Student: The target is a WXG100 family type VII secretion target from Nocardia: MADKVEFDEHLFRGAAAKTGHVNDRVTSIMDTLKASVESHHGCWGHDTIGTTFANGQDGSGGYIKSSKLLTDNGDAVADGFANMSQSQVETAEFLHNMELDNRYGLR

The starting minibinder is: NPSSANRRERFVRLLFRIMSYMSKMFMQISEDDPSDFDEDEGREALDEMEELADSEEKREIVREYRRAFEEMVEIIEEASQ

Backbone model:
Amino acid sequence: MADKVEFDEHLFRGAAAKTGHVNDRVTSIMDTLKASVESHHGCWGHDTIGTTFANGQDGSGGYIKSSKLLTDNGDAVADGFANMSQSQVETAEFLHNMELDNRYGLR
Amino acid sequence: NPSSANRRERFVRLLFRIMSYMSKMFMQISEDDPSDFDEDEGREALDEMEELADSEEKREIVREYRRAFEEMVEIIEEASQ
């Protein structure tokens, strides 16, 4: 029992670290893309064609809106991994405390 | 050789194509839905964008999106073993 609980704690801490690394990598990707969008507002030109590329047709599509949708999707993915990592840490802590209770359960 | 306006239009179309591929890749990373993407097609689009880039700003955009694209490929490949 105690050895299985300690083994399970180790697995959850390992999973949390791996999940946290995915979150870090996705966050870094998002930082790069957001900086790119922020830095490159006007490279399309200010004529009708360039304005259409930036803003789309009738305010639909275009680079500004499409890049926001892309980065919003990426942020949602990053948030999901962060929440998963936190849940894995909390599970590991629960298993750790259960191991301590088993060890000192005479109290 | 295409005019400057045609080159700009092609660059933007390829940029939208890359954004579409990256949206599919986010779906694959999240494991919500199988994505249908071809990393060779994404690399070809980035390569053509680099050829079309006629300013440092456009070259910088290509570098930034290529970095993001290749990192996403690496995450997906590591997850699939």

Tutor: Every structure and binding effect discussed here is a computed prediction, not a measurement.

Student: What's the binding outcome of E to Y at position 64, A to V at 68 and E to Q at 78? On the target, the old residues touch T32, S36 and H40; L33; and R25, respectively.

Tutor: A predicted reduction, so the starting design remains the current lead. Position 64 loses its hydrogen bonds to target S36 and H40, and 78 trades its salt bridge for a hydrogen bond. Those losses may outweigh the valine's added packing.

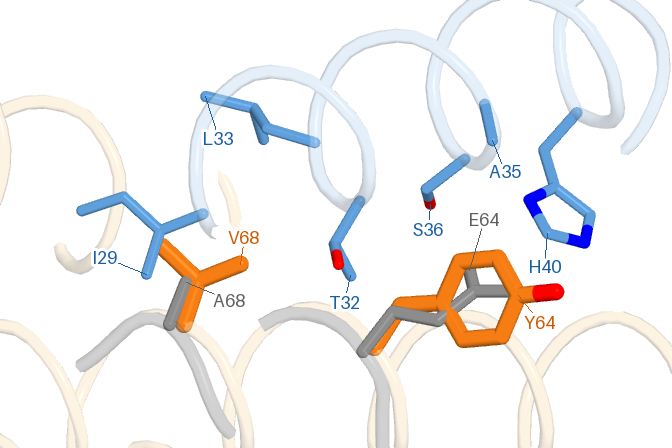
Replacements E to Y at 64 and A to V at 68, old side chains gray and new orange, with target I29, T32, L33, S36 and H40 in blue. These views use one predicted model apiece and draw its polar contacts as dashes; some don't hold up in repeat predictions, and the text doesn't count them.

Student: Binder M19 lies against target Y63, S66, S67 and L70. How does binding shift, if at all, with M to Y at position 19?

Tutor: It shifts sharply downward in the prediction, leaving no reliable bound structure. A rigid ring may not fit where flexible methionine does.

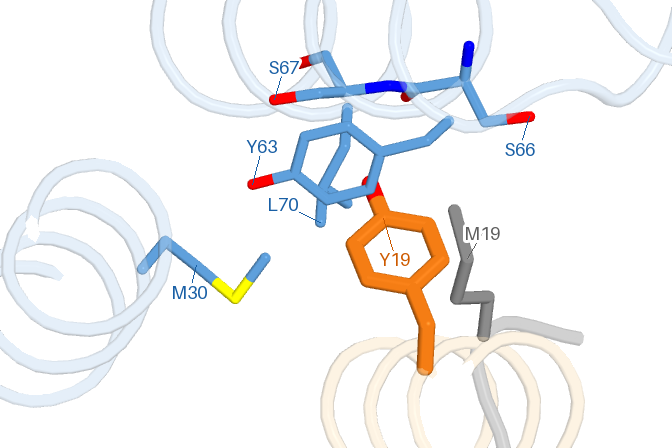
M to Y at 19, with target M30, Y63, S66, S67 and L70.

Student: Is L to N at position 15, F to M at 16, I to L at 61 and A to V at 68 an improvement or a regression? The first pair covers target W44, G62, Y63 and S66, the second H40 and L33.

Tutor: A predicted regression, with the binder's placement uncertain. Polar asparagine may suit the aromatic patch poorly, but no replacement is isolated.

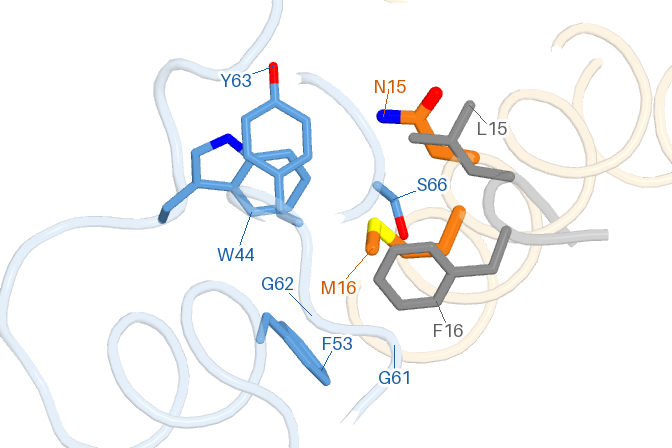
L to N at 15 and F to M at 16, with target W44, F53 and Y63.

Student: Binder F26 contacts target M30, L70, G74 and V77. Does F to Q at position 26 lose affinity?

Tutor: Yes, predicted affinity is lost. Glutamine reaches only target V26, and binder M72 leaves target I29. An amide is probably a poor match for this nonpolar surface.

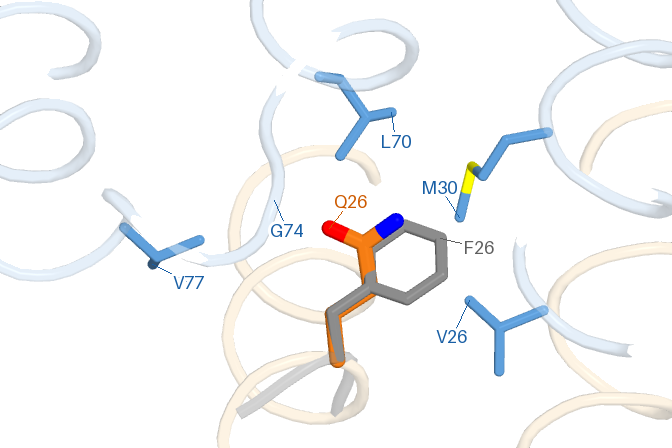
F to Q at 26, the old binder overlaid on the new pose, with target V26, M30, L70, G74 and V77.

Student: Can I order E to L at position 57, E to Y at 64 and A to D at 68 without losing binding? Both glutamates hydrogen-bond to target H40, and the alanine touches target L33.

Tutor: No, binding is expected to drop. Both bonds to H40 disappear, while the aspartate bonds to target T32 and brings charge beside hydrophobic I29. Either effect could hurt.

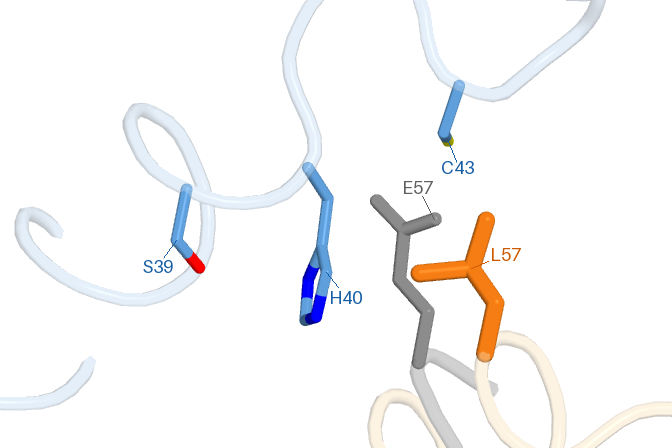
E to L at 57, with target S39, H40 and C43.

Student: What comes of F to M at position 16, Y to E at 65, E to K at 74 and E to V at 78? Both rings contact target Y63, and both glutamates pair with target R25.

Tutor: A large predicted reduction in binding, with no dependable pose. Lysine might repel target R25, and the new glutamate might bury a charge near target L33, though their effects can't be separated.

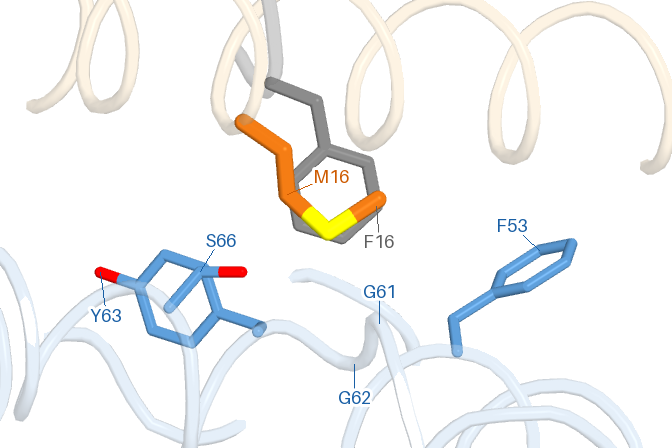
F to M at 16, with target F53, G62, Y63 and S66.

Student: Binder L15 rests on target W44 and Y63. Can you tell me how binding shifts with L to R at position 15?

Tutor: Predicted binding shifts downward, and the binder finds no clear placement. This aromatic patch seems to prefer a compact hydrophobe to a long, charged side chain.

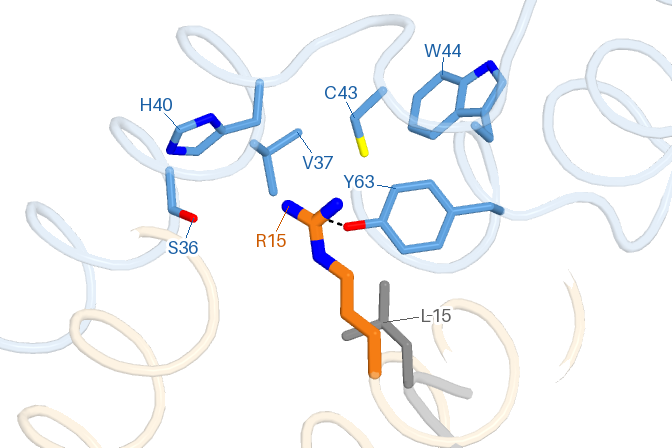
L to R at 15, with target H40, C43, W44 and Y63.

Student: Binder K58 only grazes target C43. Is K to I at position 58 an improvement or a regression?

Tutor: A computed regression. Isoleucine also just grazes C43. Elsewhere, target F53 exchanges binder R8 and E9 for L15, and binder F11 leaves target W44, but these contacts don't clearly explain the decline.

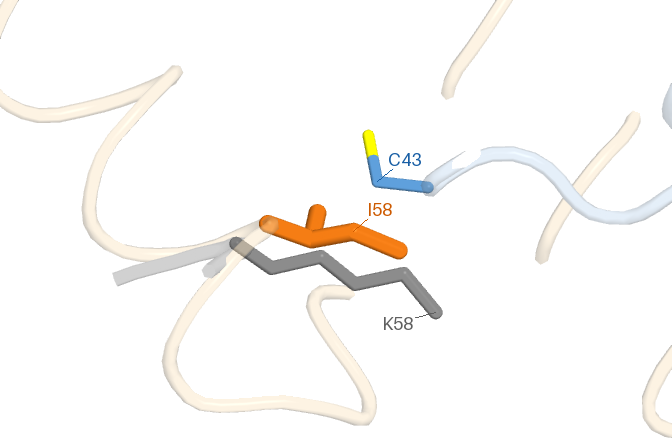
K to I at 58, with target C43.

Student: Is affinity lost with M to Q at position 19, F to Y at 26, I to T at 29 and R to S at 67? The first three cover a target stretch including Y63, L70, V77 and F81; the arginine hardly reaches the target.

Tutor: Yes, predicted affinity falls steeply, and no trustworthy complex emerges. Making three nonpolar contact residues more polar together plausibly undermines their burial.

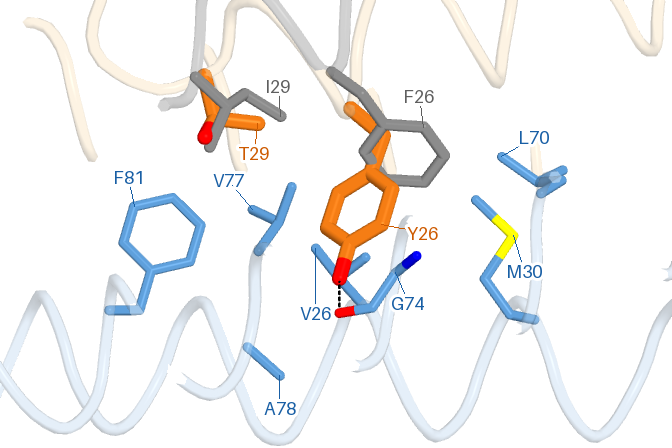
F to Y at 26 and I to T at 29, with target M30, L70, V77 and F81.

Student: Can I safely order F to M at position 16, E to S at 57, and E to Y at both 64 and 74? Their present target partners include Y63, H40, S36 and R25, respectively.

Tutor: No, modelled binding drops. The tyrosines keep packing, but position 64 loses its hydrogen bonds, and both 74 and 78 lose their salt bridges to target R25. Packing may not repay those polar losses.

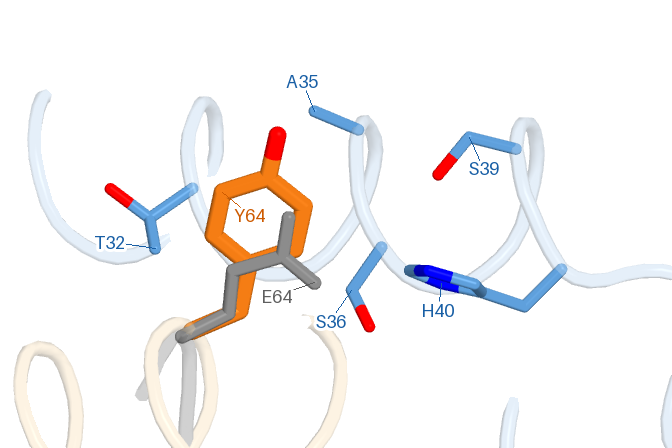
E to Y at 64, with target T32, S36 and H40.

Student: What's the binding outcome of V to Y at position 12, I to M at 61 and A to V at 68? On the target, the old residues touch W44 and F53; H40; and L33, respectively.

Tutor: A predicted improvement, and this variant becomes the current lead. The tyrosine meets target I49 and F53, the methionine adds target C43, and the valine adds target I29 and T32. Target F53 also exchanges binder R8 and E9 for L15 and F16. Fuller hydrophobic packing may explain the gain, though no single replacement can claim it.

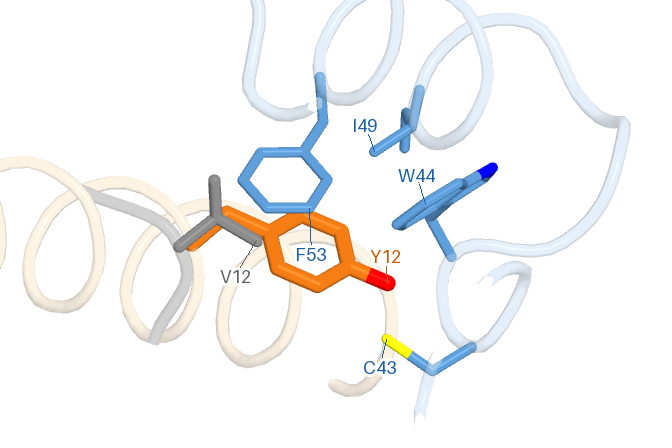
V to Y at 12, with target C43, W44, I49 and F53.

Student: Does F to L at position 26 cost the current lead affinity? The ring still lies on target M30, L70, G74 and V77.

Tutor: No, it gains predicted affinity, and the replacement is carried forward. Leucine touches target N73 and G74, while binder Y65 gains packing against target Y63. The contacts alone don't explain the gain; perhaps a smaller hydrophobe lets the helices settle together more comfortably.

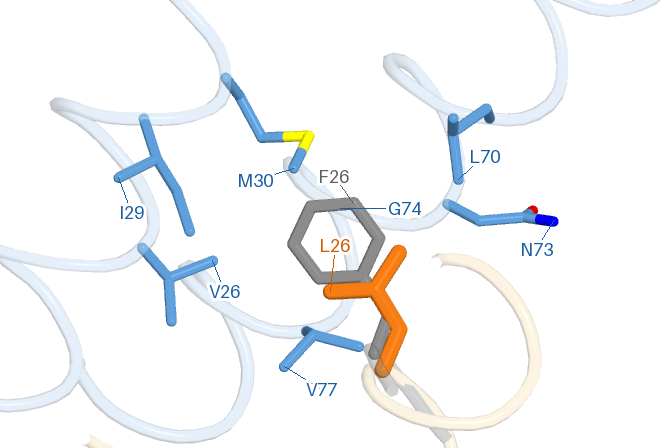
F to L at 26, with target M30, L70, N73, G74 and V77.

Student: Is R to K at position 8, L to M at 26, and E to D at both 71 and 78 an improvement or a regression? The arginine engages target W44, D47 and I49, the leucine N73 and G74, and the glutamates R25.

Tutor: Neither; predicted binding is about on par, so the current lead stays. Lysine preserves arginine's interactions, and methionine contacts target V26, M30, G74 and V77. Position 78 keeps its salt bridge while 71 loses its own. Conserving charge and hydrophobicity probably limits the net effect.

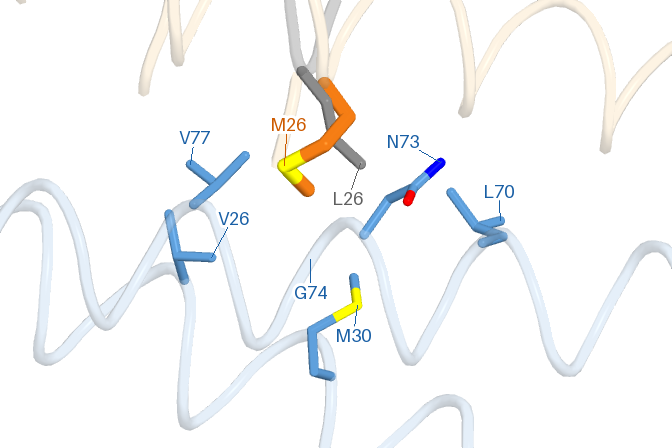
L to M at 26, with target V26, M30, G74 and V77.

Student: Do we lose affinity with E to D at position 9, S to T at 30, E to Q at 57 and V to N at 68? These touch target I49; V77; H40; and I29 and T32, respectively.

Tutor: Yes, the predicted loss is large. Position 9 loses steady contact and binder Y65 stops packing against target Y63, while the other replacements keep their partners. Asparagine beside hydrophobic target I29 may be costly, but the contacts hardly account for so large a drop.

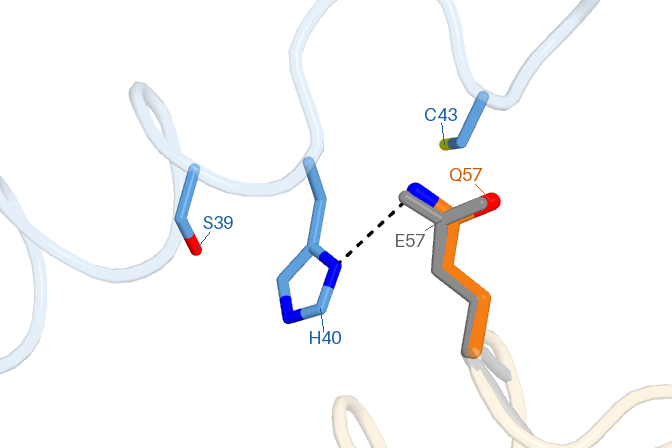
E to Q at 57, with target S39, H40 and C43.

Student: Can I order A to G at position 5, L to D at 15 and F to Y at 16 without worry? The alanine skims target I49, and the others share target F53 and Y63.

Tutor: No, binding is expected to fall sharply, and the bound arrangement is uncertain. Aspartate is a suspect, since the other variants with a polar position 15 also decline, though glycine could loosen the helix too.

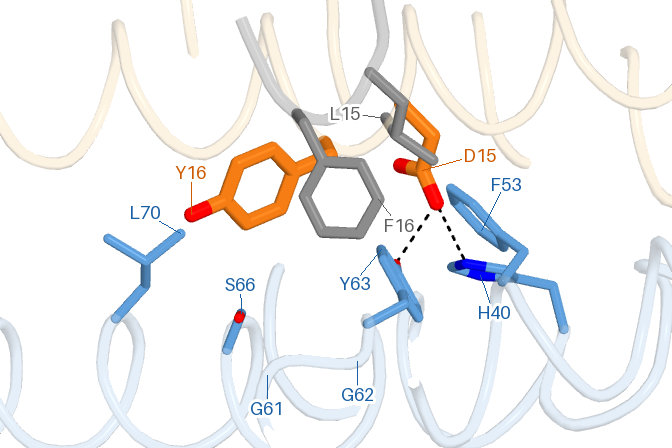
L to D at 15 and F to Y at 16, with target F53, G62 and Y63.

Student: Binder R8 hydrogen-bonds to the target's W44 backbone, pairs with D47 and touches I49. What's the outcome of R to H at position 8?

Tutor: A reduction in predicted binding. Histidine keeps the backbone bond but loses target D47 and I49. Being shorter and mostly neutral, it probably can't supply the salt bridge that arginine or lysine does.

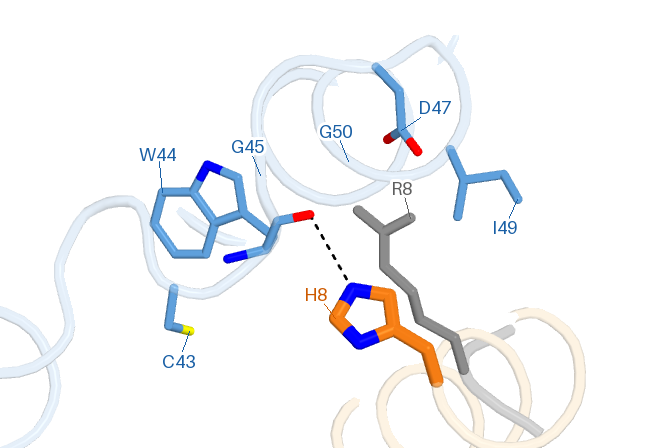
R to H at 8, with target W44, D47 and I49.

Student: How does binding shift with F to L at position 16, Y to I at 21, E to D at 64 and Y to N at 65? Position 16 touches target F53, G62 and Y63, 21 has no stable partner, 64 bonds to target S36 and H40, and 65 contacts target L33 and Y63.

Tutor: Predicted binding shifts upward, making this the current lead. Leucine keeps the ring's partners, aspartate keeps the S36 bond, isoleucine remains unengaged, and asparagine only brushes target L33. Binder L26 gains target L70, and binder E60 takes over from E57 in bonding to target H40. Smaller side chains may ease the fit, but their contributions are unresolved.

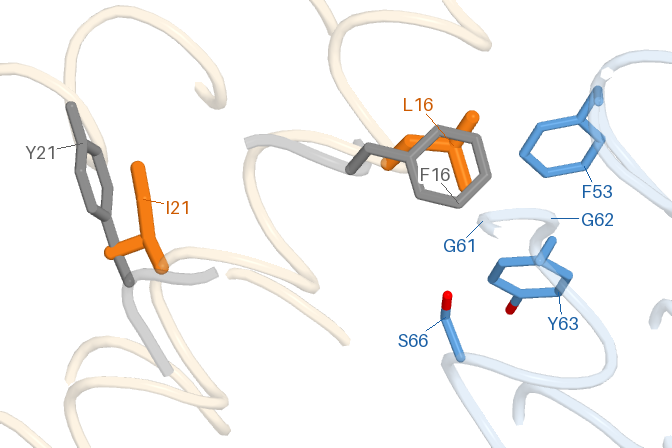
F to L at 16 and Y to I at 21, with target F53, G62 and Y63.

Student: Which design is best overall?

Tutor: That variant, predicted to bind far better than the start, with a confidently modelled interface: NPSSANRRERFYRLLLRIMSIMSKMLMQISEDDPSDFDEDEGREALDEMEELADSEEKREMVRDNRRVFEEMVEIIEEASQ

It carries Y12, L16, I21, L26, M61, D64, N65 and V68.

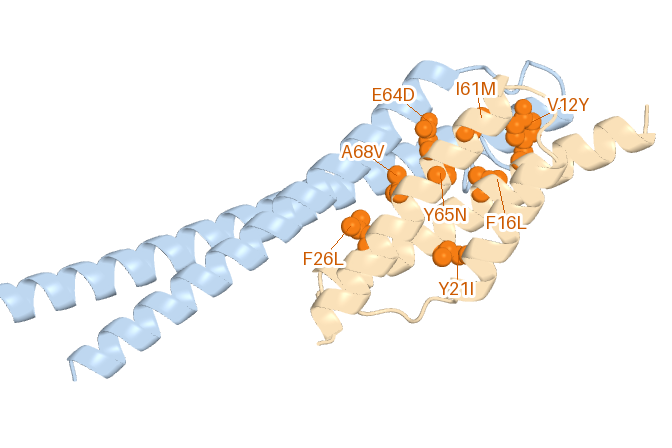
The final complex, with the target pale blue, the binder pale orange and side chains that differ from the start as orange spheres.

Student: What does this target want from a binder?

Tutor: The predictions favor a hydrophobic strip along the binder's first helix. Y12, L15, L16 and M19 cover the target's aromatic W44, F53 and Y63, while binder L26 and I29 continue along target L70, V77 and F81. Fit seems to matter more than bulk: leucine beats phenylalanine at 26, the only gain traced to a single replacement. Position 8 favors a long, positive side chain that reaches target D47.

On the third helix, they favor nonpolar M61 by target H40 and C43, and V68 by target I29 and T32. Around these sit acids: 60 and 64 bond to target H40 and S36, and 71 and 78 pair with target R25. These preferences rest on combined replacements, so they are less certain.

The predictions argue against polar or charged residues at 15, tyrosine at 19, glutamine at 26, histidine at 8 and isoleucine at 58. More tentatively, they disfavor tyrosine at 64, aspartate or asparagine at 68, and stripping away the negative charges around target R25.